Scientist: How does a nanobody grip a largely helical surface where greasy side chains sit beside positive charges? That is the problem at this site on a phage gp6-like head-tail connector protein from Rhodobacterales.

The target sequence is: MTPYLVVPPATMPVDLAALKAHLRVDGYTDNAQIEALQAGAVAMLDGWGGALGRCILPQTWAIDVTGPGPHLLPFPDASDVAVTAEGGALSSVQRNGALGVSVEVQDASAGQDITITAQYALPDARRPAAEVLIKLIVGNWYENRESVVVGMSVNELPMAANALISALRWFRV

The starting nanobody is: EVQLVESGGGLVQAGGSLRLSCVASGISIRNDILAWYRQPPGNERDWVATIDDDTTLYADSVKGRFTVSRDNAKNTLYLQMNSLEPEDTATYYCWDNYSNIWGQGTLVTVSS

In silico complex, binder last:
Amino acid sequence: MTPYLVVPPATMPVDLAALKAHLRVDGYTDNAQIEALQAGAVAMLDGWGGALGRCILPQTWAIDVTGPGPHLLPFPDASDVAVTAEGGALSSVQRNGALGVSVEVQDASAGQDITITAQYALPDARRPAAEVLIKLIVGNWYENRESVVVGMSVNELPMAANALISALRWFRV
Amino acid sequence: EVQLVESGGGLVQAGGSLRLSCVASGISIRNDILAWYRQPPGNERDWVATIDDDTTLYADSVKGRFTVSRDNAKNTLYLQMNSLEPEDTATYYCWDNYSNIWGQGTLVTVSS
Repeated sequence: MTPYLVVPPATMPVDLAALKAHLRVDGYTDNAQIEALQAGAVAMLDGWGGALGRCILPQTWAIDVTGPGPHLLPFPDASDVAVTAEGGALSSVQRNGALGVSVEVQDASAGQDITITAQYALPDARRPAAEVLIKLIVGNWYENRESVVVGMSVNELPMAANALISALRWFRV
Repeated sequence: EVQLVESGGGLVQAGGSLRLSCVASGISIRNDILAWYRQPPGNERDWVATIDDDTTLYADSVKGRFTVSRDNAKNTLYLQMNSLEPEDTATYYCWDNYSNIWGQGTLVTVSS
């Protein structure tokens, strides 16, 4: 069960002006590079395969599964869960538990192919931590741009960034 | 030369309070992301708190007991530590993201 992206986030988590203030950069010469560094940081952190194991900004993902479940969703913070099959929409029940968010599809037959779609986003209370984390990563990469132009793995990040990753991370069981 | 110097550590009884200071020299920390870390005896350095502008973030172990703040006019970062527990015993370090400089640390010992 590999999730696939249906609706990507509409924006980046940190606006360019905030990144430039953090970097102490005036003018527009480095705008494209700074934007690319944020895109790299988000790609490393966000969604499927990201270090956080969760989504930062609102985005829609789907999974294709079989039968009534229960089906474990790929991320926490799910909303707007919708279930569809060849014959149309099916009703479902979402449950939040110690293992994450699961969905049970009462109308599905055993062996029936269904698609579960949900929107995911960090709770508003956690958003500022993600923004600080992105600033720390972008700042590190920007200051080291002569030596390392591409994004670094989570294991190579400075101690401060790794602490925030640990604080935000969701572990699927 | 850019330096961060921590102070305010000492011996305190469990349940007590201390206020740590980190004074920066050679650089303005006005708009920087700043953090406190601590290193318990014989252990690795652990994150405690971060401040970015008006945003404050805390490790779960200190949430509700510690408060990070800054005074830009004094170029100083603070950590107010209340309801101290023996598990808070550590050397406390401040860190400035922009300069990537650490202070030398201040020892806090919490007795039971």

Colleague: Every structure and outcome here is computed by prediction, and none is measured. Numbering runs sequentially along each chain, without an antibody scheme. Initially, the binder's CDR1 meets target His22 and Arg24, CDR2 lies by target Val132 and Lys135, and CDR3 reaches target Leu136. Framework side chains cover the target around Met159 and Leu164.

Scientist: Is the Asp52Met design worse at binding than the starting one?

Colleague: Yes, it is predicted to be far worse. Binder Asp52, in CDR2, packs against target Val132 and forms a salt bridge with Lys135. With methionine, no reliable complex emerges, plausibly because the lysine loses its charge partner.

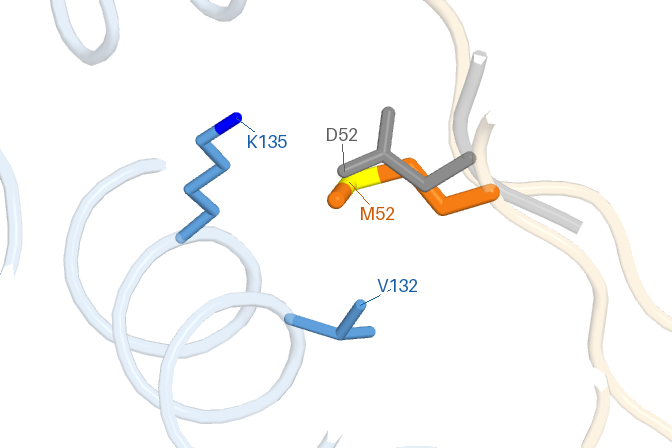
Asp52Met near target Val132 and Lys135, with the old side chain gray, the new one orange and target residues blue. Dashes in these pictures mark polar contacts in a single prediction; the text follows the consensus of the predictions, so the two can differ.

Scientist: With Ile27Tyr + Ile33Lys in CDR1, would you expect a stronger or weaker binder?

Colleague: Much weaker, in the prediction. Binder Ile27 only grazes target Arg24, while Ile33 nestles against His22, Val132, Lys135 and Leu136. The variant finds no convincing placement. Burying a lysine beside another positive charge looks costly, though either swap could be responsible.

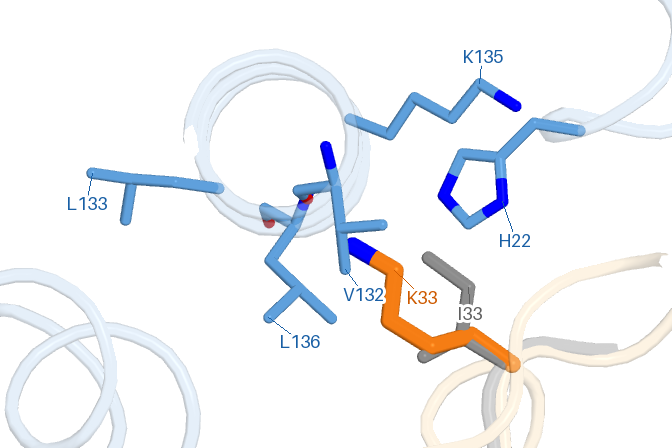
Ile33Lys laid onto the earlier design's pose, near target His22, Val132, Lys135 and Leu136.

Scientist: Verdict on Ser28Tyr?

Colleague: Neutral, as modelled. This CDR1 position hydrogen-bonds to target Arg24 through a backbone contact both before and after, which may make its side chain less important. The starting design remains the running best.

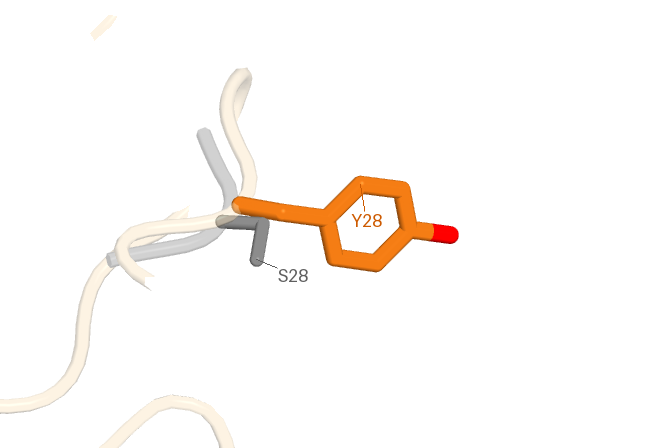
Ser28Tyr, with no target residue close enough to be drawn.

Scientist: Estimate whether Ser28Asp + Leu57Ile improves, impairs or maintains binding.

Colleague: It is predicted to improve binding and becomes the running best. Binder Asp28 keeps the backbone bond to target Arg24, and Ile57 in CDR2 covers target Ala129, Val132 and Leu164 as leucine does. Binder Trp95 actually loses contact with target Leu136, and binder Asn97 loses its hydrogen bond to target His22. The contacts don't explain the gain, and neither swap can take sole credit.

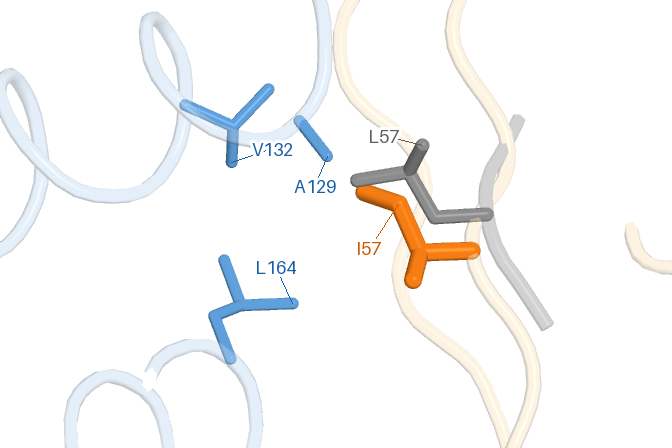
Leu57Ile beside target Ala129, Val132 and Leu164.

Scientist: Can Asp32Tyr be regarded as beneficial for engaging the target?

Colleague: No, it is computed to be strongly detrimental. Binder Asp32, in CDR1, forms a salt bridge with target Arg24, and the tyrosine design has no dependable pose. A neutral ring apparently makes a poor substitute for that charge pairing.

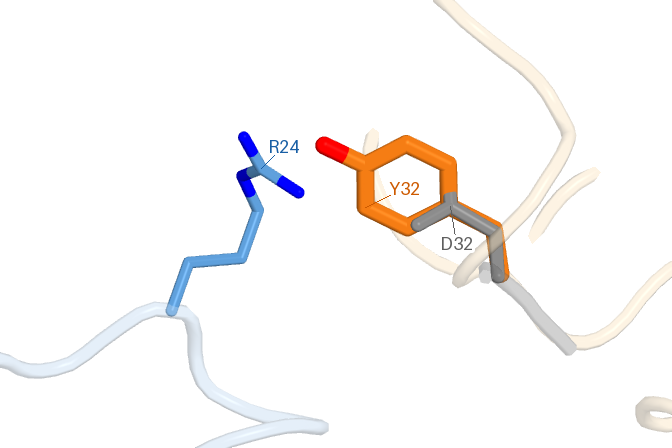
Asp32Tyr beside target Arg24.

Scientist: Does Ile29Leu bind worse than the running best?

Colleague: No, their predicted binding is comparable. Either isomer just brushes target Arg24 from CDR1. Binder Asn97 regains its bond to target His22, while binder Arg30 settles against target Arg24, bringing like charges together. Those effects may cancel, and the swap is not kept.

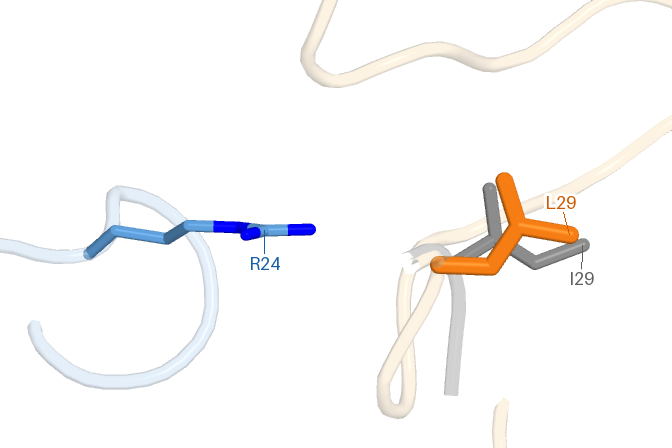
Ile29Leu near target Arg24.

Scientist: Would Tyr98Ser make a stronger or weaker binder?

Colleague: A far weaker one is predicted. In CDR3, binder Tyr98 rests against target Arg24, which serine hardly reaches. An aromatic ring offers arginine a broad, electron-rich face, and losing it probably explains the drop.

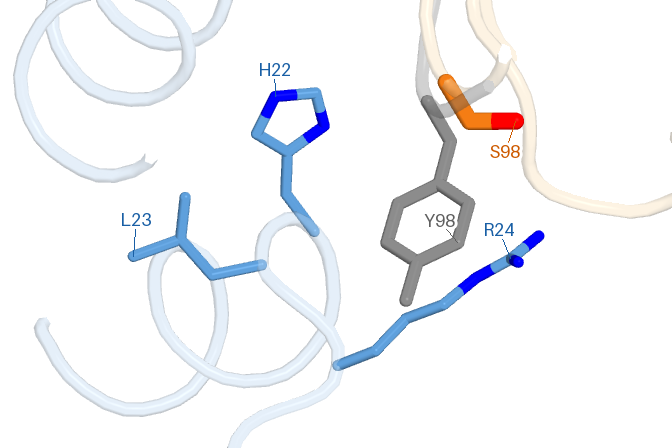
Tyr98Ser near target His22, Leu23 and Arg24.

Scientist: Your verdict on Thr55Tyr + Tyr98Val?

Colleague: Highly detrimental, by prediction. Binder Thr55, in CDR2, sits against target Pro128 and Val132, and Tyr98 against target Arg24. Afterwards the complex cannot be placed with confidence. Tyrosine may crowd the first spot while valine underfills the second, but their effects aren't separable.

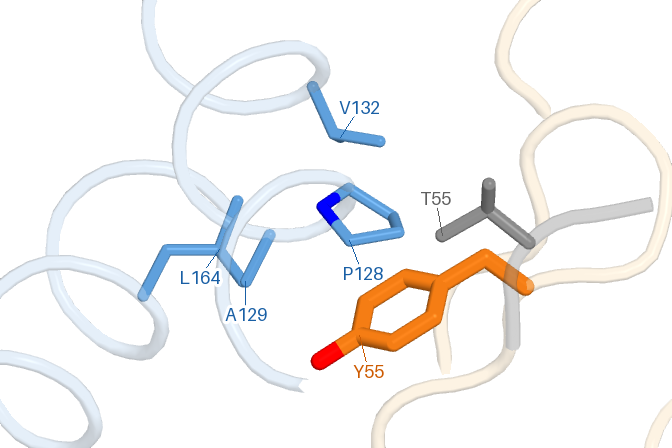
Thr55Tyr near target Pro128, Ala129, Val132 and Leu164.

Scientist: Should Asn97Leu improve, impair or maintain binding?

Colleague: The prediction is severe impairment. Binder Asn97, in CDR3, leans on target Leu136, so leucine might seem a natural match, yet it yields no trustworthy pose. The position may lack room for its branched bulk.

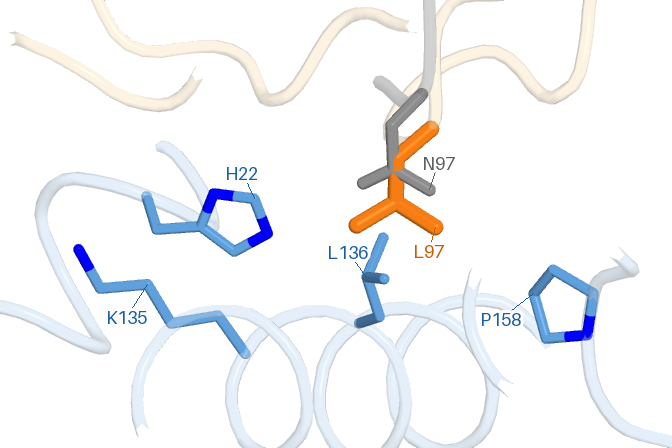
Asn97Leu near target His22, Lys135, Leu136 and Pro158.

Scientist: Is Asn97Tyr + Tyr98Arg beneficial for engagement?

Colleague: No, modelled binding is much poorer. The original CDR3 pair contacts target Leu136 and Arg24, while the new pair gives no credible arrangement. Crowding at binder position 97 and repulsion between binder Arg98 and target Arg24 are both plausible.

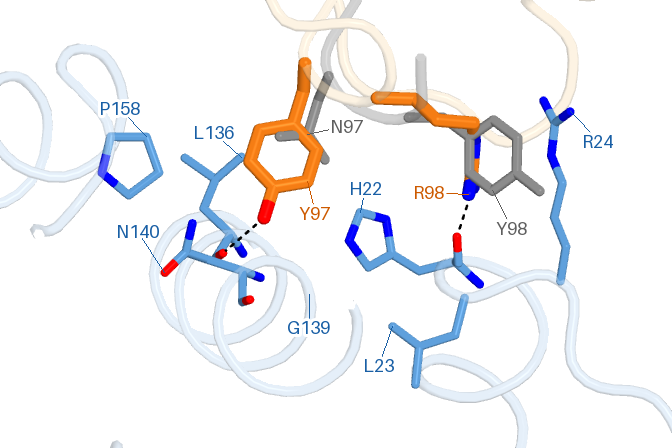
Asn97Tyr + Tyr98Arg near target His22, Arg24, Leu136 and Pro158.

Scientist: Is Thr55Asp + Ile57Gln worse than the running best?

Colleague: Yes, far worse in predicted binding. Together, binder Thr55 and Ile57 cover target Pro128, Ala129, Val132 and Leu164. Their replacements leave the pose uncertain. That nonpolar patch probably offers little to repay stripping water from aspartate or glutamine.

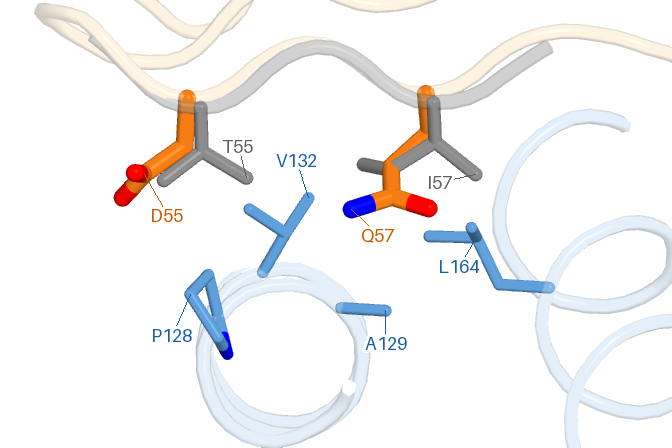
Thr55Asp + Ile57Gln by target Pro128, Ala129, Val132 and Leu164.

Scientist: Would you call Asn97Gly a stronger or weaker binder?

Colleague: Stronger, as computed, so it is the new running best. Where asparagine presses on target Leu136, glycine only skims it and His22. In the binder's framework, Tyr37 moves from target Met159 onto Ala160 and Ala163, and Arg45 picks up Met159. Binder Thr55 and Ile57 let go of target Val132 and Leu164, respectively. Removing the side chain may let the loop relax and the framework seat better.

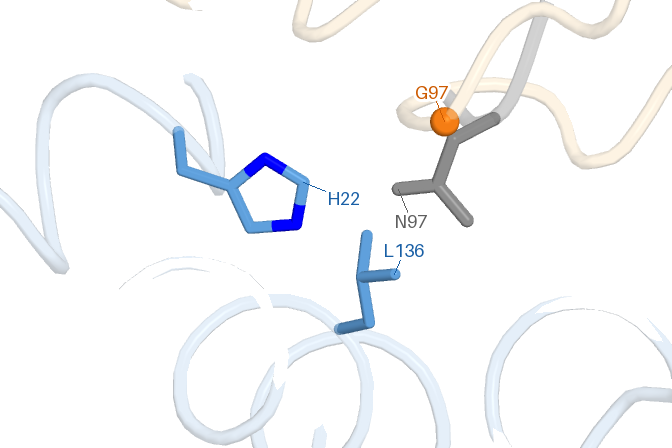
Asn97Gly near target His22 and Leu136.

Scientist: What is the verdict on Asp32Tyr + Tyr98Arg?

Colleague: Predicted to be detrimental. Binder Tyr32 lies against target Arg24 but gives up the salt bridge, and binder Arg98 puts a positive charge against that same arginine. Binder Asp28 also loses its backbone bond there. A pose survives, but the electrostatics look less favorable.

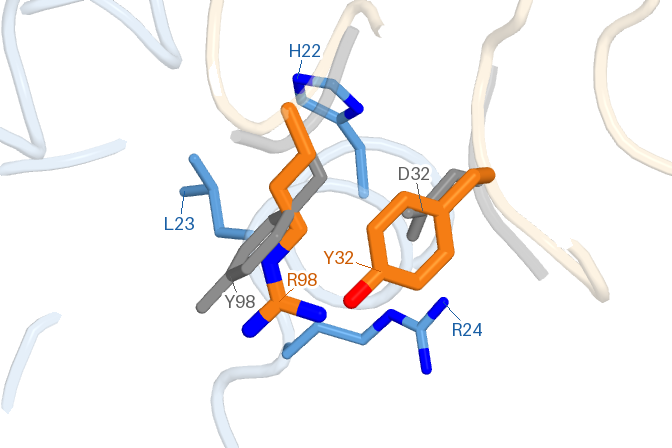
Asp32Tyr + Tyr98Arg near target His22, Leu23 and Arg24.

Scientist: Do you estimate that Gly97Asp + Tyr98Arg improves, impairs or maintains binding?

Colleague: It impairs predicted binding. Binder Asp97 hydrogen-bonds to target His22 and contacts Leu136, but binder Arg98 again brings its charge close to target Arg24. Binder Tyr37 slips off target Ala160 and Ala163, back to Met159. Repulsion or that reseating may outweigh the new bond.

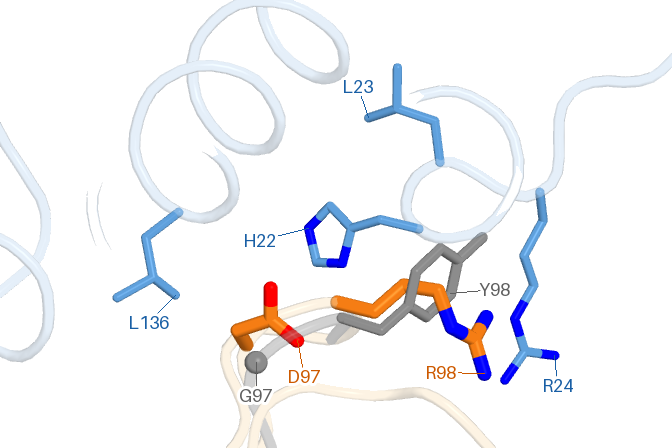
Gly97Asp + Tyr98Arg near target His22, Leu23, Arg24 and Leu136.

Scientist: Can Trp95Tyr be considered beneficial?

Colleague: Yes, the prediction favors it, and it takes over as the running best. In the preceding best, binder Trp95 in CDR3 touches target Leu136 and Ala160, and tyrosine keeps both contacts. Binder Tyr98 now reaches target Leu23 too, while binder Ile33 leaves target Leu136. The smaller ring may allow a snugger fit for the loop.

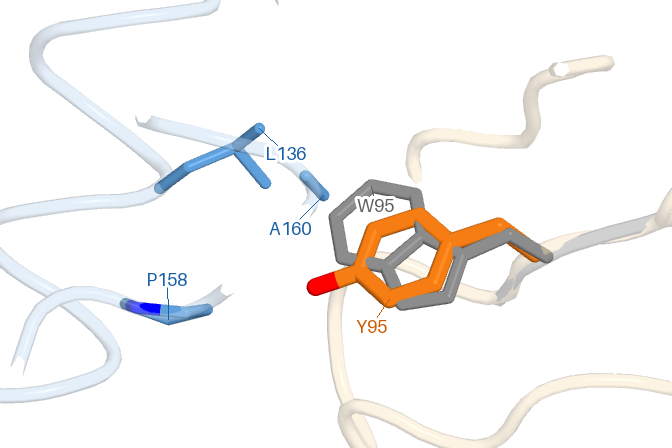
Trp95Tyr near target Leu136, Pro158 and Ala160.

Scientist: Does Thr50Phe + Tyr98Gln bind worse than the running best?

Colleague: Yes, it is expected to bind much worse. In CDR2, Phe50 extends threonine's contact with target Val132 to Leu136 and Leu164. Binder Gln98 trades target Leu23 for His22 and hydrogen-bonds to Arg24 while still lying against it. These added contacts don't explain the loss, though the missing tyrosine ring or crowding by phenylalanine might.

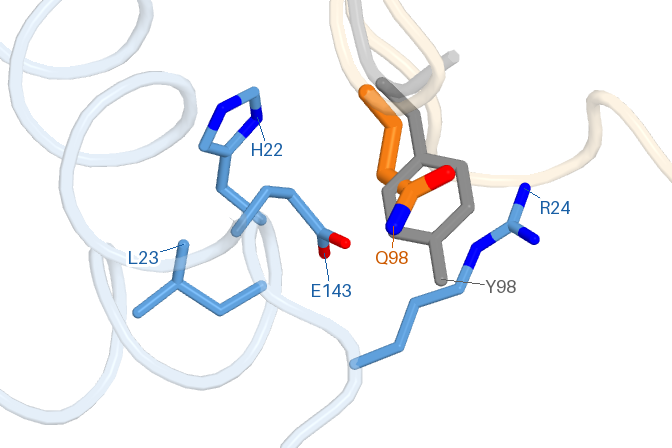
Tyr98Gln near target His22, Leu23, Arg24 and Glu143.

Scientist: Is the Tyr95Asp design stronger or weaker?

Colleague: Far weaker, as modelled. Binder Tyr95 spans target Leu136 and Ala160, whereas aspartate holds no lasting contact. The binder shifts, pulling its Tyr37 off target Ala160 and Ala163 and its Trp47 off Leu164, despite some new contacts elsewhere. A short, charged side chain seems ill suited to this nonpolar spot.

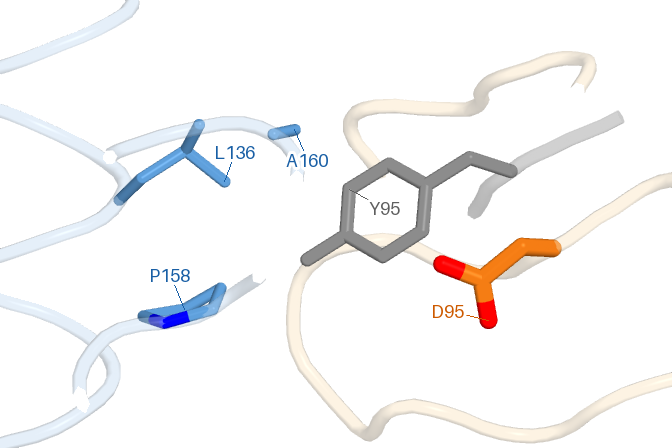
Tyr95Asp near target Leu136, Pro158 and Ala160.

Scientist: And the verdict on Gly97His?

Colleague: Strongly detrimental to predicted binding. Histidine presses on target Leu136, which glycine merely skims, but the pose moves. Binder Tyr37 and Trp47 slide toward target Met159 and Ala160, with Tyr37 leaving Ala160 and Ala163, and Trp47 leaving Leu164. Bulk here probably pushes the framework out of its seat.

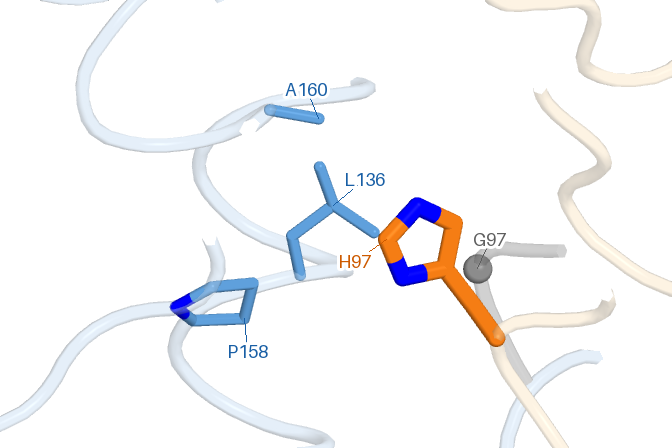
Gly97His near target Leu136, Pro158 and Ala160.

Scientist: Which design is best overall?

Colleague: The one carrying Ser28Asp + Leu57Ile + Trp95Tyr + Asn97Gly. Its interface is confidently modelled, and its predicted binding is far better than the start's.

Its sequence is: EVQLVESGGGLVQAGGSLRLSCVASGIDIRNDILAWYRQPPGNERDWVATIDDDTTIYADSVKGRFTVSRDNAKNTLYLQMNSLEPEDTATYYCYDGYSNIWGQGTLVTVSS

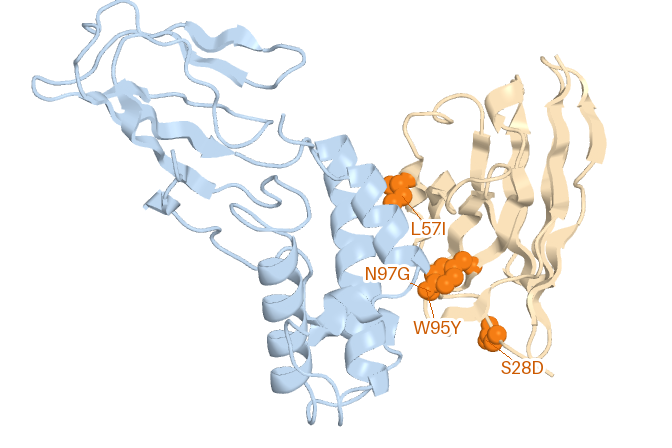
The final complex, with the target pale blue, the binder pale orange and side chains that differ from the start as orange spheres.

Scientist: So what does this target want from a binder?

Colleague: The predictions favor acidic partners for its positive charges: binder Asp32 for target Arg24 and binder Asp52 for target Lys135. Binder Asp60 also pairs with target Arg126, although no swap tests it.

They favor nonpolar cover around target Val132, supplied by binder Ile33 and Ile57 with the compact Thr50. In CDR3, they favor Tyr95 over target Leu136 and Ala160, Tyr98 against target Leu23 and Arg24, and glycine at position 97. The binder's unaltered framework residues Tyr37, Arg45, Trp47 and Trp102 cover the target from Met159 to Ala167, while binder positions 28 and 29 appear more tolerant.

The predictions argue against removing the acids at binder positions 32 and 52, adding bulk at 97 or losing the rings at 95 and 98. Less certainly, since those swaps come in pairs, they disfavor a positive charge facing target Arg24 and strongly polar groups on the Val132 patch.